The target is a family C56 peptidase from Alphaproteobacteria, or possibly one domain of it.

Target sequence: MSNLSAFKGKKIAIMVASGFNEEQFLIVQKTILAAEGSYTIISRDIGTTNGWASEKWGLSYPVDQSVSETLAIDYDALIIPGGANQIETLSNDLHVRRILRAFLRENEPVALAGVSTMLLTTIDAAKGRKVAASDADSALLIAAGAEIIDQPTVKDQNLISATSGEAGISDLLEMLAQAIKESAN

Starting binder: SIEEEIDAEIREVLSKLDPKTLESLKEIARNGQVKDHLFKKLMMVLRQALRSKGVSEEEIRERAIRELKAA

Backbone model:
Amino acid sequence: MSNLSAFKGKKIAIMVASGFNEEQFLIVQKTILAAEGSYTIISRDIGTTNGWASEKWGLSYPVDQSVSETLAIDYDALIIPGGANQIETLSNDLHVRRILRAFLRENEPVALAGVSTMLLTTIDAAKGRKVAASDADSALLIAAGAEIIDQPTVKDQNLISATSGEAGISDLLEMLAQAIKESAN
Amino acid sequence: SIEEEIDAEIREVLSKLDPKTLESLKEIARNGQVKDHLFKKLMMVLRQALRSKGVSEEEIRERAIRELKAA
Repeated sequence: MSNLSAFKGKKIAIMVASGFNEEQFLIVQKTILAAEGSYTIISRDIGTTNGWASEKWGLSYPVDQSVSETLAIDYDALIIPGGANQIETLSNDLHVRRILRAFLRENEPVALAGVSTMLLTTIDAAKGRKVAASDADSALLIAAGAEIIDQPTVKDQNLISATSGEAGISDLLEMLAQAIKESAN
Repeated sequence: SIEEEIDAEIREVLSKLDPKTLESLKEIARNGQVKDHLFKKLMMVLRQALRSKGVSEEEIRERAIRELKAA
């Protein structure tokens, strides 16, 4: 019925740092599992990573694989939840940038939620790309060469981006599943 | 000079911003609010733009604040 069945049997990398949007993270996990896919929590954090629950620190989750050991070829897609409190950590990590660059260079499916779309600017990957972004992020993404599409969720071939909100994460996942289906060619 | 090239690159990035975003960044700089999320996002763009010039994050921050106050 939906594209979500494309997750079946797929291995999805969920890359985060402490401060990720916990609500979005949980929706991602639940959606992938319900579609009979699997996920791996990728982080620079050692042991556990801590979510951000609206206005305060939320729960901690086990890290399944270090960013230092992560290879894009081992996964069928990458998704990075939003989270204003994680973005500085992610943007400064050389392995996060290496992994994101690898997925994009190989035309593999990538979904970026909310502020995580700004990560494109850290690897010169915003130029010529069509993305969804909040007003504040839009100005900086345009300065980095992106084209902002006035839609809550945008699919630009293998790159899917969404503004904030629960509805945006659901559409992001549908478009990611569609990209996975297309890449099986 | 290298310093002139760094400042010119910062000004180039700032020149691409819409007036409302630029004014918000100027207010943030005037108030010393370097932990503000918008300022941190500007730093993400500037760090990448200046990566080939061997400039520390602290120097980029200081020069960005200076350019925002001067603009």

All structures and effects on binding described here come from computed models of the complex, not from measurement.

The first round put histidine in place of the binder's Lys41 and isoleucine in place of Val45. The lysine had lain against the target's Val115, Met118 and Leu140 and formed a salt bridge with Asp137, while the valine met Thr121 and Leu140. The predicted effect was negative. The variant could not be placed reliably on the target, and neither substitution could be blamed separately.

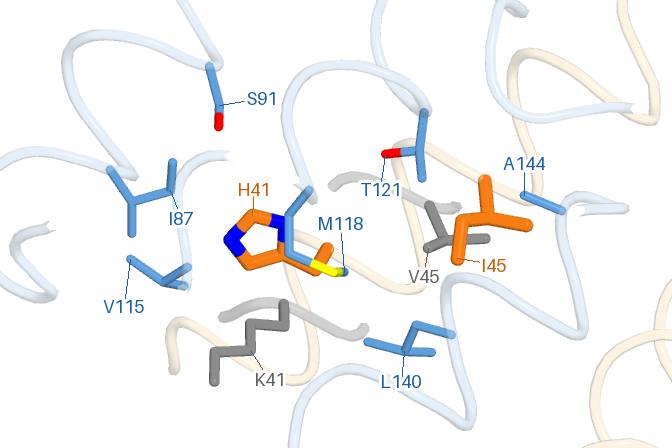
Histidine for Lys41 and isoleucine for Val45 near target Met118, Thr121 and Leu140, with old side chains gray, new ones orange and target residues blue. Dashes in these pictures mark polar contacts in a single prediction; the text goes by what most predictions agree on, which may be fewer bonds.

Next, methionine replaced Lys41, and lysine replaced Leu38, which had grazed the target's Ala136 and Leu140. Predicted affinity was essentially unchanged, and the starting sequence remained the working design. Met41 reached target Ile87, Met118 and Leu140, and the binder's His37 gained a hydrogen bond to Asp137. Together these may have offset the lost salt bridge.

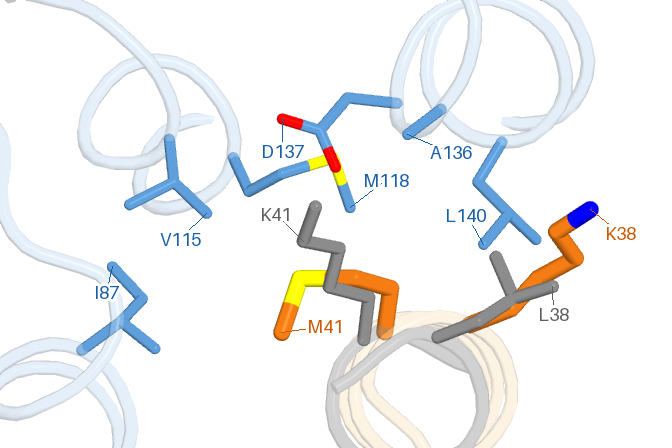
Methionine for Lys41 and lysine for Leu38, with target Met118, Asp137 and Leu140.

The third round tried arginine in place of Glu57, a fourth-helix residue close to the like charge of the target's Glu88. The variant ranked level and was not kept. Arg57 only brushed target Asn92, suggesting a position too peripheral for its charge to matter much.

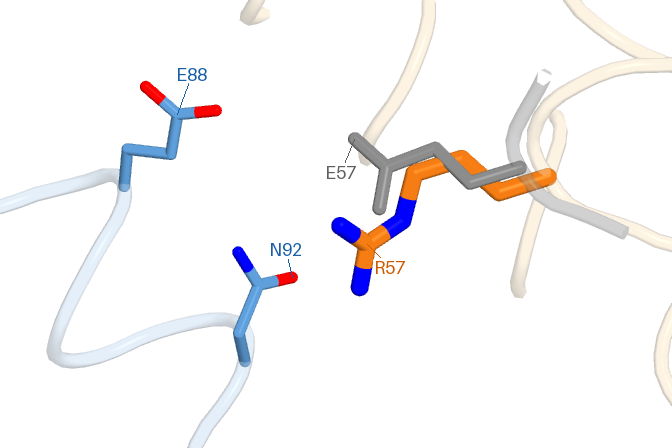
Arginine for Glu57, with target Glu88 and Asn92.

Methionine then took the place of His37, which made glancing contact with the target's Ala84 and Asn85 from the binder's third helix. Predicted affinity rose sharply, and this became the working design. Met37 settled against target Ala84 and Ile87, where a flexible, nonpolar chain probably fitted better than a polar ring.

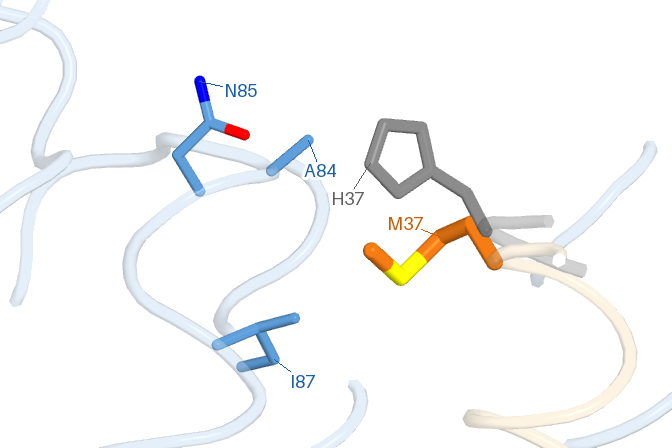
Methionine for His37, with target Ala84, Asn85 and Ile87.

The fifth round combined isoleucine in place of Val13, which skimmed the target's Ala143, with leucine in place of Gln48, which met Thr121 and Thr122 and hydrogen-bonded to Asp124. The pair ranked lower. Ile13 touched no more than the valine had, while Leu48 lost Thr122 and lay against Asp124 with no means of hydrogen bonding. The leucine was thus the likelier cause.

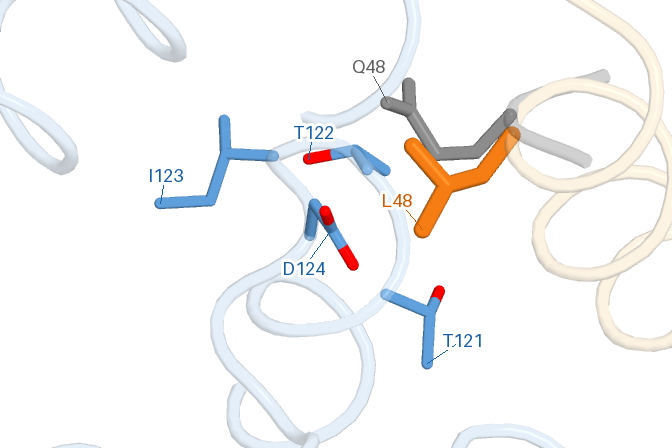
Leucine for Gln48, with target Thr121, Thr122 and Asp124.

Glutamate was tried in place of Lys16, which rested against the target's Ala143 from the first helix. The result was a predicted loss. Glu16 kept the same contact, so packing did not explain it, although an added negative charge may have been unwelcome near the target's acidic residues.

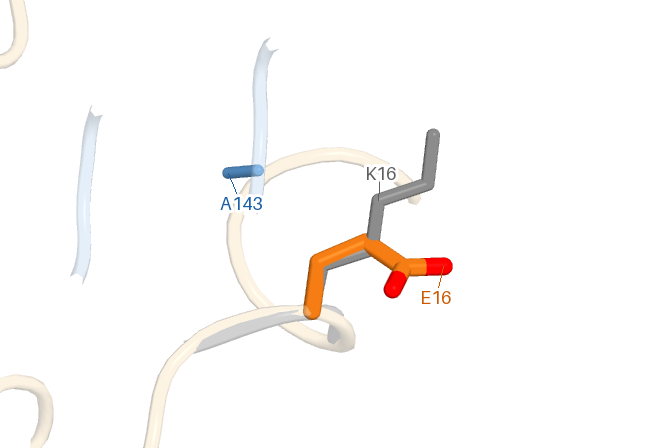
Glutamate for Lys16, with target Ala143.

The seventh round put isoleucine in place of Lys40, the salt-bridge partner of target Glu88, and proline in place of Gln48, the hydrogen-bond partner of target Asp124. The predicted effect was positive, and both entered the working design. Ile40 still leaned on Glu88, Pro48 sat against Thr122, and the binder's Met44 gained a backbone hydrogen bond with target Thr121. Proline usually disturbs a helix, and here a local adjustment may have improved the fit, though this round could not divide the credit.

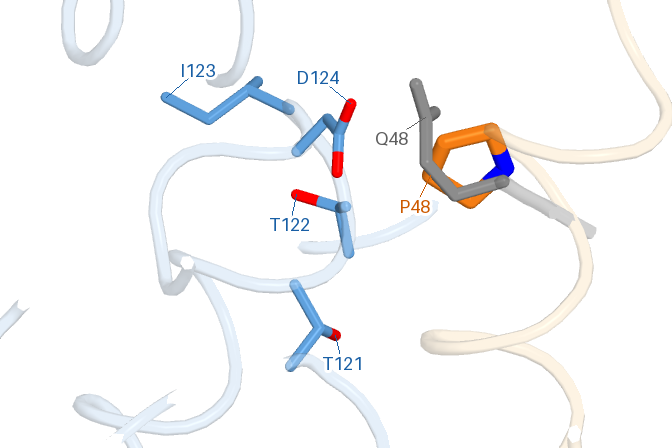
Proline for Gln48, with target Thr121, Thr122 and Asp124.

Glycine then replaced Met37, the partner of target Ala84 and Ile87, while leucine replaced Val45, the partner of Thr121 and Leu140. Predicted affinity fell. Gly37 made no lasting contact. Leu45 extended to target Ala143 and Ala144, but the binder's Met44 lost touch with Thr122. Removing the methionine was a probable cause, and crowding by the leucine a possible one.

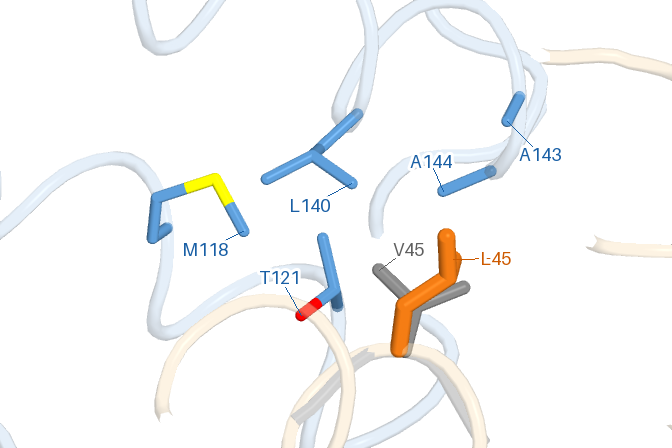
Leucine for Val45, with target Thr121, Leu140, Ala143 and Ala144.

The ninth round placed leucine at Ala70, near the binder's C-terminus and without steady contact with the target. The predicted effect was neutral, so alanine stayed. Leucine found no partner either, presumably being too far from the interface.

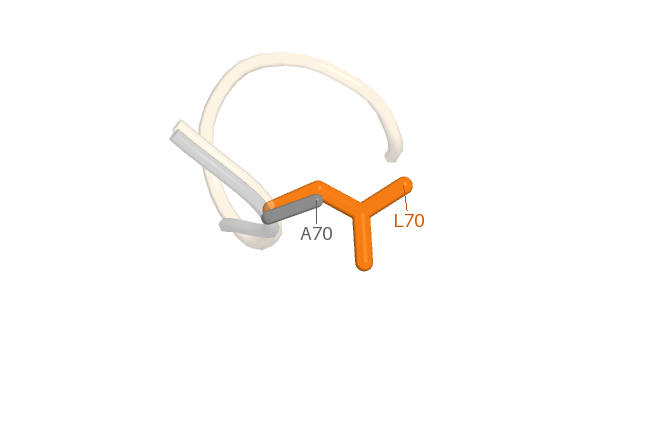
Leucine for Ala70, with no target residue close enough to draw.

Glycine was next put in place of Lys41, which spanned the target's Met118 and Leu140 and paired with Asp137. This variant ranked lower. The salt bridge vanished and only faint contacts remained, although the binder's Leu38 moved against Leu140. Since methionine had been tolerated in the second round, a long side chain may have mattered more than its charge, and glycine may also have loosened the helix.

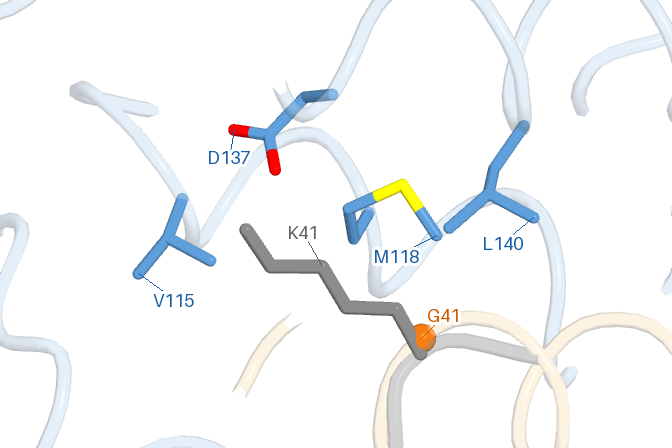
Glycine for Lys41, with target Met118, Asp137 and Leu140.

The eleventh round introduced lysine in place of Leu17, a loop residue lying against the target's Ala139 and Leu140. A large predicted loss followed, and the model gave no dependable binding arrangement. A charge was probably ill suited to this nonpolar patch, and may have unsettled the binder's own packing.

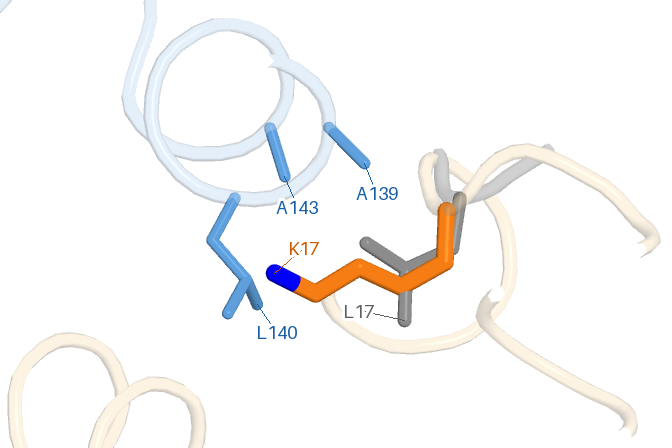
Lysine for Leu17, overlaid on the earlier design's pose, with target Ala139, Leu140 and Ala143.

Alanine then replaced Val45, which contacted the target's Thr121 and Leu140. The predicted effect was negative. Ala45 hardly reached either residue, the binder's Lys41 lost Leu140, and Met44 lost both its contact with Thr122 and its backbone hydrogen bond with Thr121. Valine's bulk seemed to help seat the neighbouring residues.

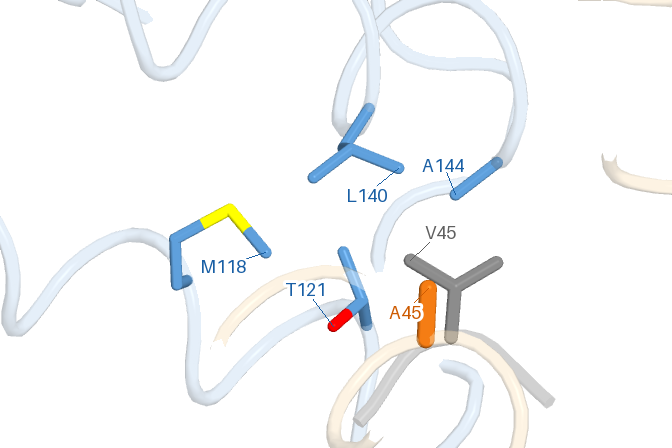
Alanine for Val45, with target Met118, Thr121 and Leu140.

The thirteenth round paired methionine in place of Leu17, beside target Ala139 and Leu140, with arginine in place of Lys41, beside Met118, Asp137 and Leu140. Predicted affinity fell steeply. Arg41 preserved the salt bridge and added Val115, whereas Met17 lost Ala139 and the binder's Arg47 lost a hydrogen bond to the backbone of target Ser91. These modest changes did not account for so large a loss, and neither substitution was tested alone.

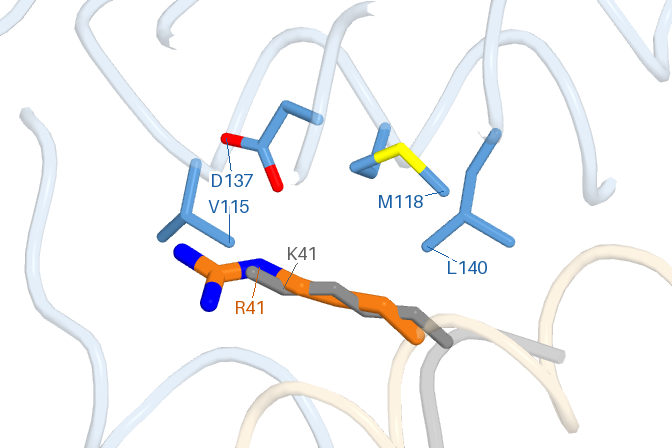
Arginine for Lys41, with target Val115, Met118, Asp137 and Leu140.

Asparagine next replaced Lys16, next to target Ala143, and alanine replaced Arg47, which hydrogen-bonded to the target's Asn92 and Ser91 backbone but lay near the like charge of Arg97. The variant ranked about the same and was set aside. Asn16 kept its contact, Ala47 had no steady partner, and the binder's Arg51 came to rest against Arg97. Relief of repulsion may have balanced the lost hydrogen bonds, or the substitutions may have cancelled each other.

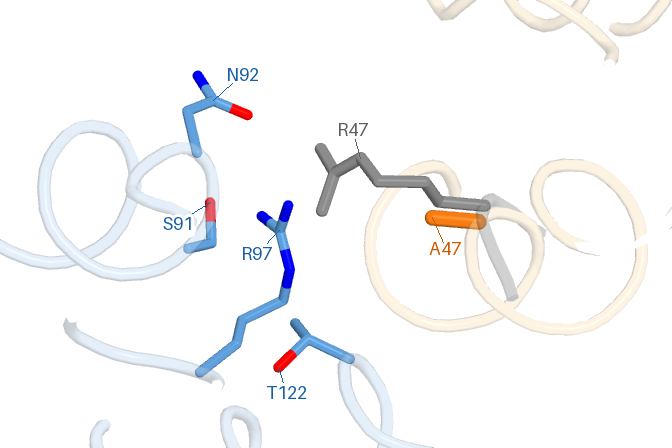
Alanine for Arg47, with target Ser91, Asn92 and Arg97.

The fifteenth round tried leucine in place of Pro48, which sat against the target's Thr122. The predicted effect was strongly negative. Leu48 lay against Thr121 and Asp124 instead, and the binder's Arg51 formed a salt bridge with Asp124, but Met44 lost its backbone hydrogen bond with Thr121. The bulkier residue probably disturbed the close approach of the helix.

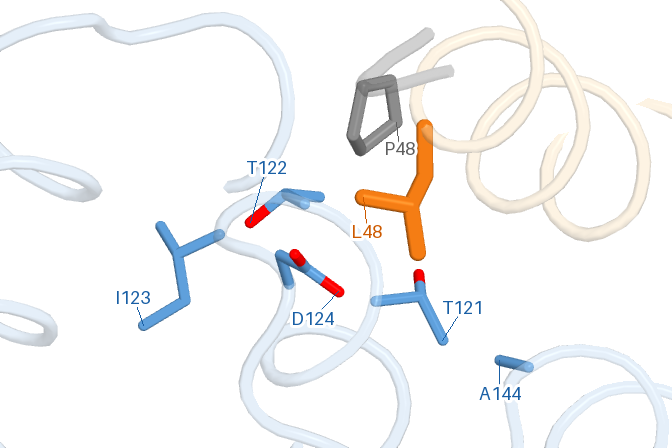
Leucine for Pro48, with target Thr121, Thr122 and Asp124.

Alanine was then put in place of the same proline, beside target Thr122. Predicted affinity fell. Ala48 kept that contact, yet the backbone hydrogen bond between Met44 and target Thr121 again disappeared. Small size was apparently insufficient, which pointed to proline's influence on the backbone.

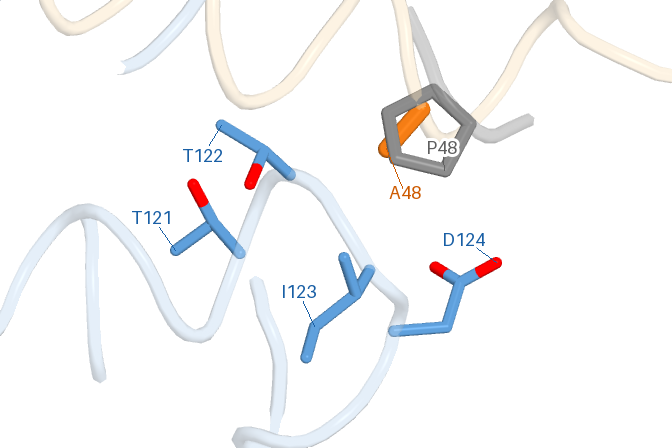
Alanine for Pro48, with target Thr121 and Thr122.

The seventeenth round put serine in place of Arg47, the residue bonded to the target's Ser91 and Asn92 and close to Arg97. This brought a predicted gain, and serine joined the working design. Ser47 made no steady target contact, the binder's Arg51 settled against Arg97, and Leu17 drew away from Leu140. Removing a bulky positive residue near Arg97 probably helped. Alanine might have done likewise in the fourteenth round, with its benefit masked by Asn16, but that was not established.

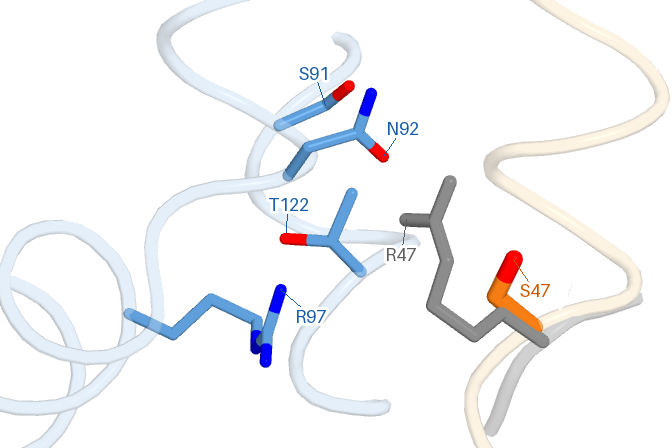
Serine for Arg47, with target Ser91, Asn92 and Arg97.

Glutamine, the original residue, was then restored in place of Pro48, against target Thr122. The variant ranked lower. Gln48 spread across the target from Thr121 to Asp124, and the binder's Leu17 regained Ala139 and Leu140, but Arg51 left Arg97 and Met44 once more lost its backbone hydrogen bond. Broader contact apparently could not replace the geometry that proline allowed.

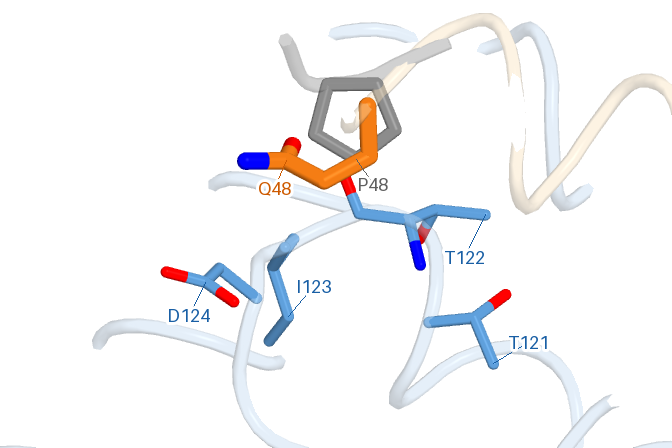
Glutamine for Pro48, with target Thr121, Thr122, Ile123 and Asp124.

The best design came from the seventeenth round and carried Met37, Ile40, Ser47 and Pro48. It ranked far higher than the start, with a confidently predicted interface.

Final binder: SIEEEIDAEIREVLSKLDPKTLESLKEIARNGQVKDMLFIKLMMVLSPALRSKGVSEEEIRERAIRELKAA

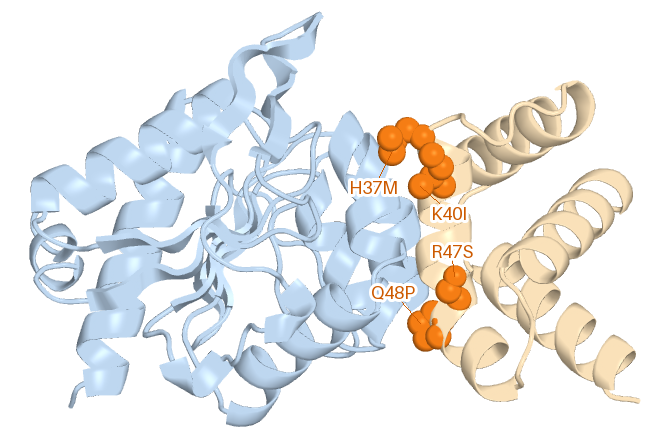
The final complex, with the target pale blue, the binder pale orange and the side chains that differ from the start as orange spheres.

The predictions favor a binder whose third helix lays nonpolar side chains along this target. They call for methionine at binder position 37 against target Ala84 and Ile87, and valine at 45 against Thr121 and Leu140. Met44, never varied, lies between them against target Ile87, Ser91, Met118, Leu119 and Thr122. Position 41 suits a long side chain across target Met118 and Leu140, with lysine also pairing with Asp137. Proline is preferred at 48, probably because it permits the backbone hydrogen bond between Met44 and target Thr121. At 47, near target Arg97, serine is favored over arginine. Ile40 is compatible with the interface, but its own contribution is unknown.

The predictions argue against glycine at binder position 41, alanine at 45, glutamate at 16, and leucine, alanine or glutamine in place of Pro48. Leu17 is best retained, even though its target contacts faded in the final model, and the substitutions at 57 and 70 offered nothing. Overall, the models favor close fit along the third helix over added polar contacts at its edges.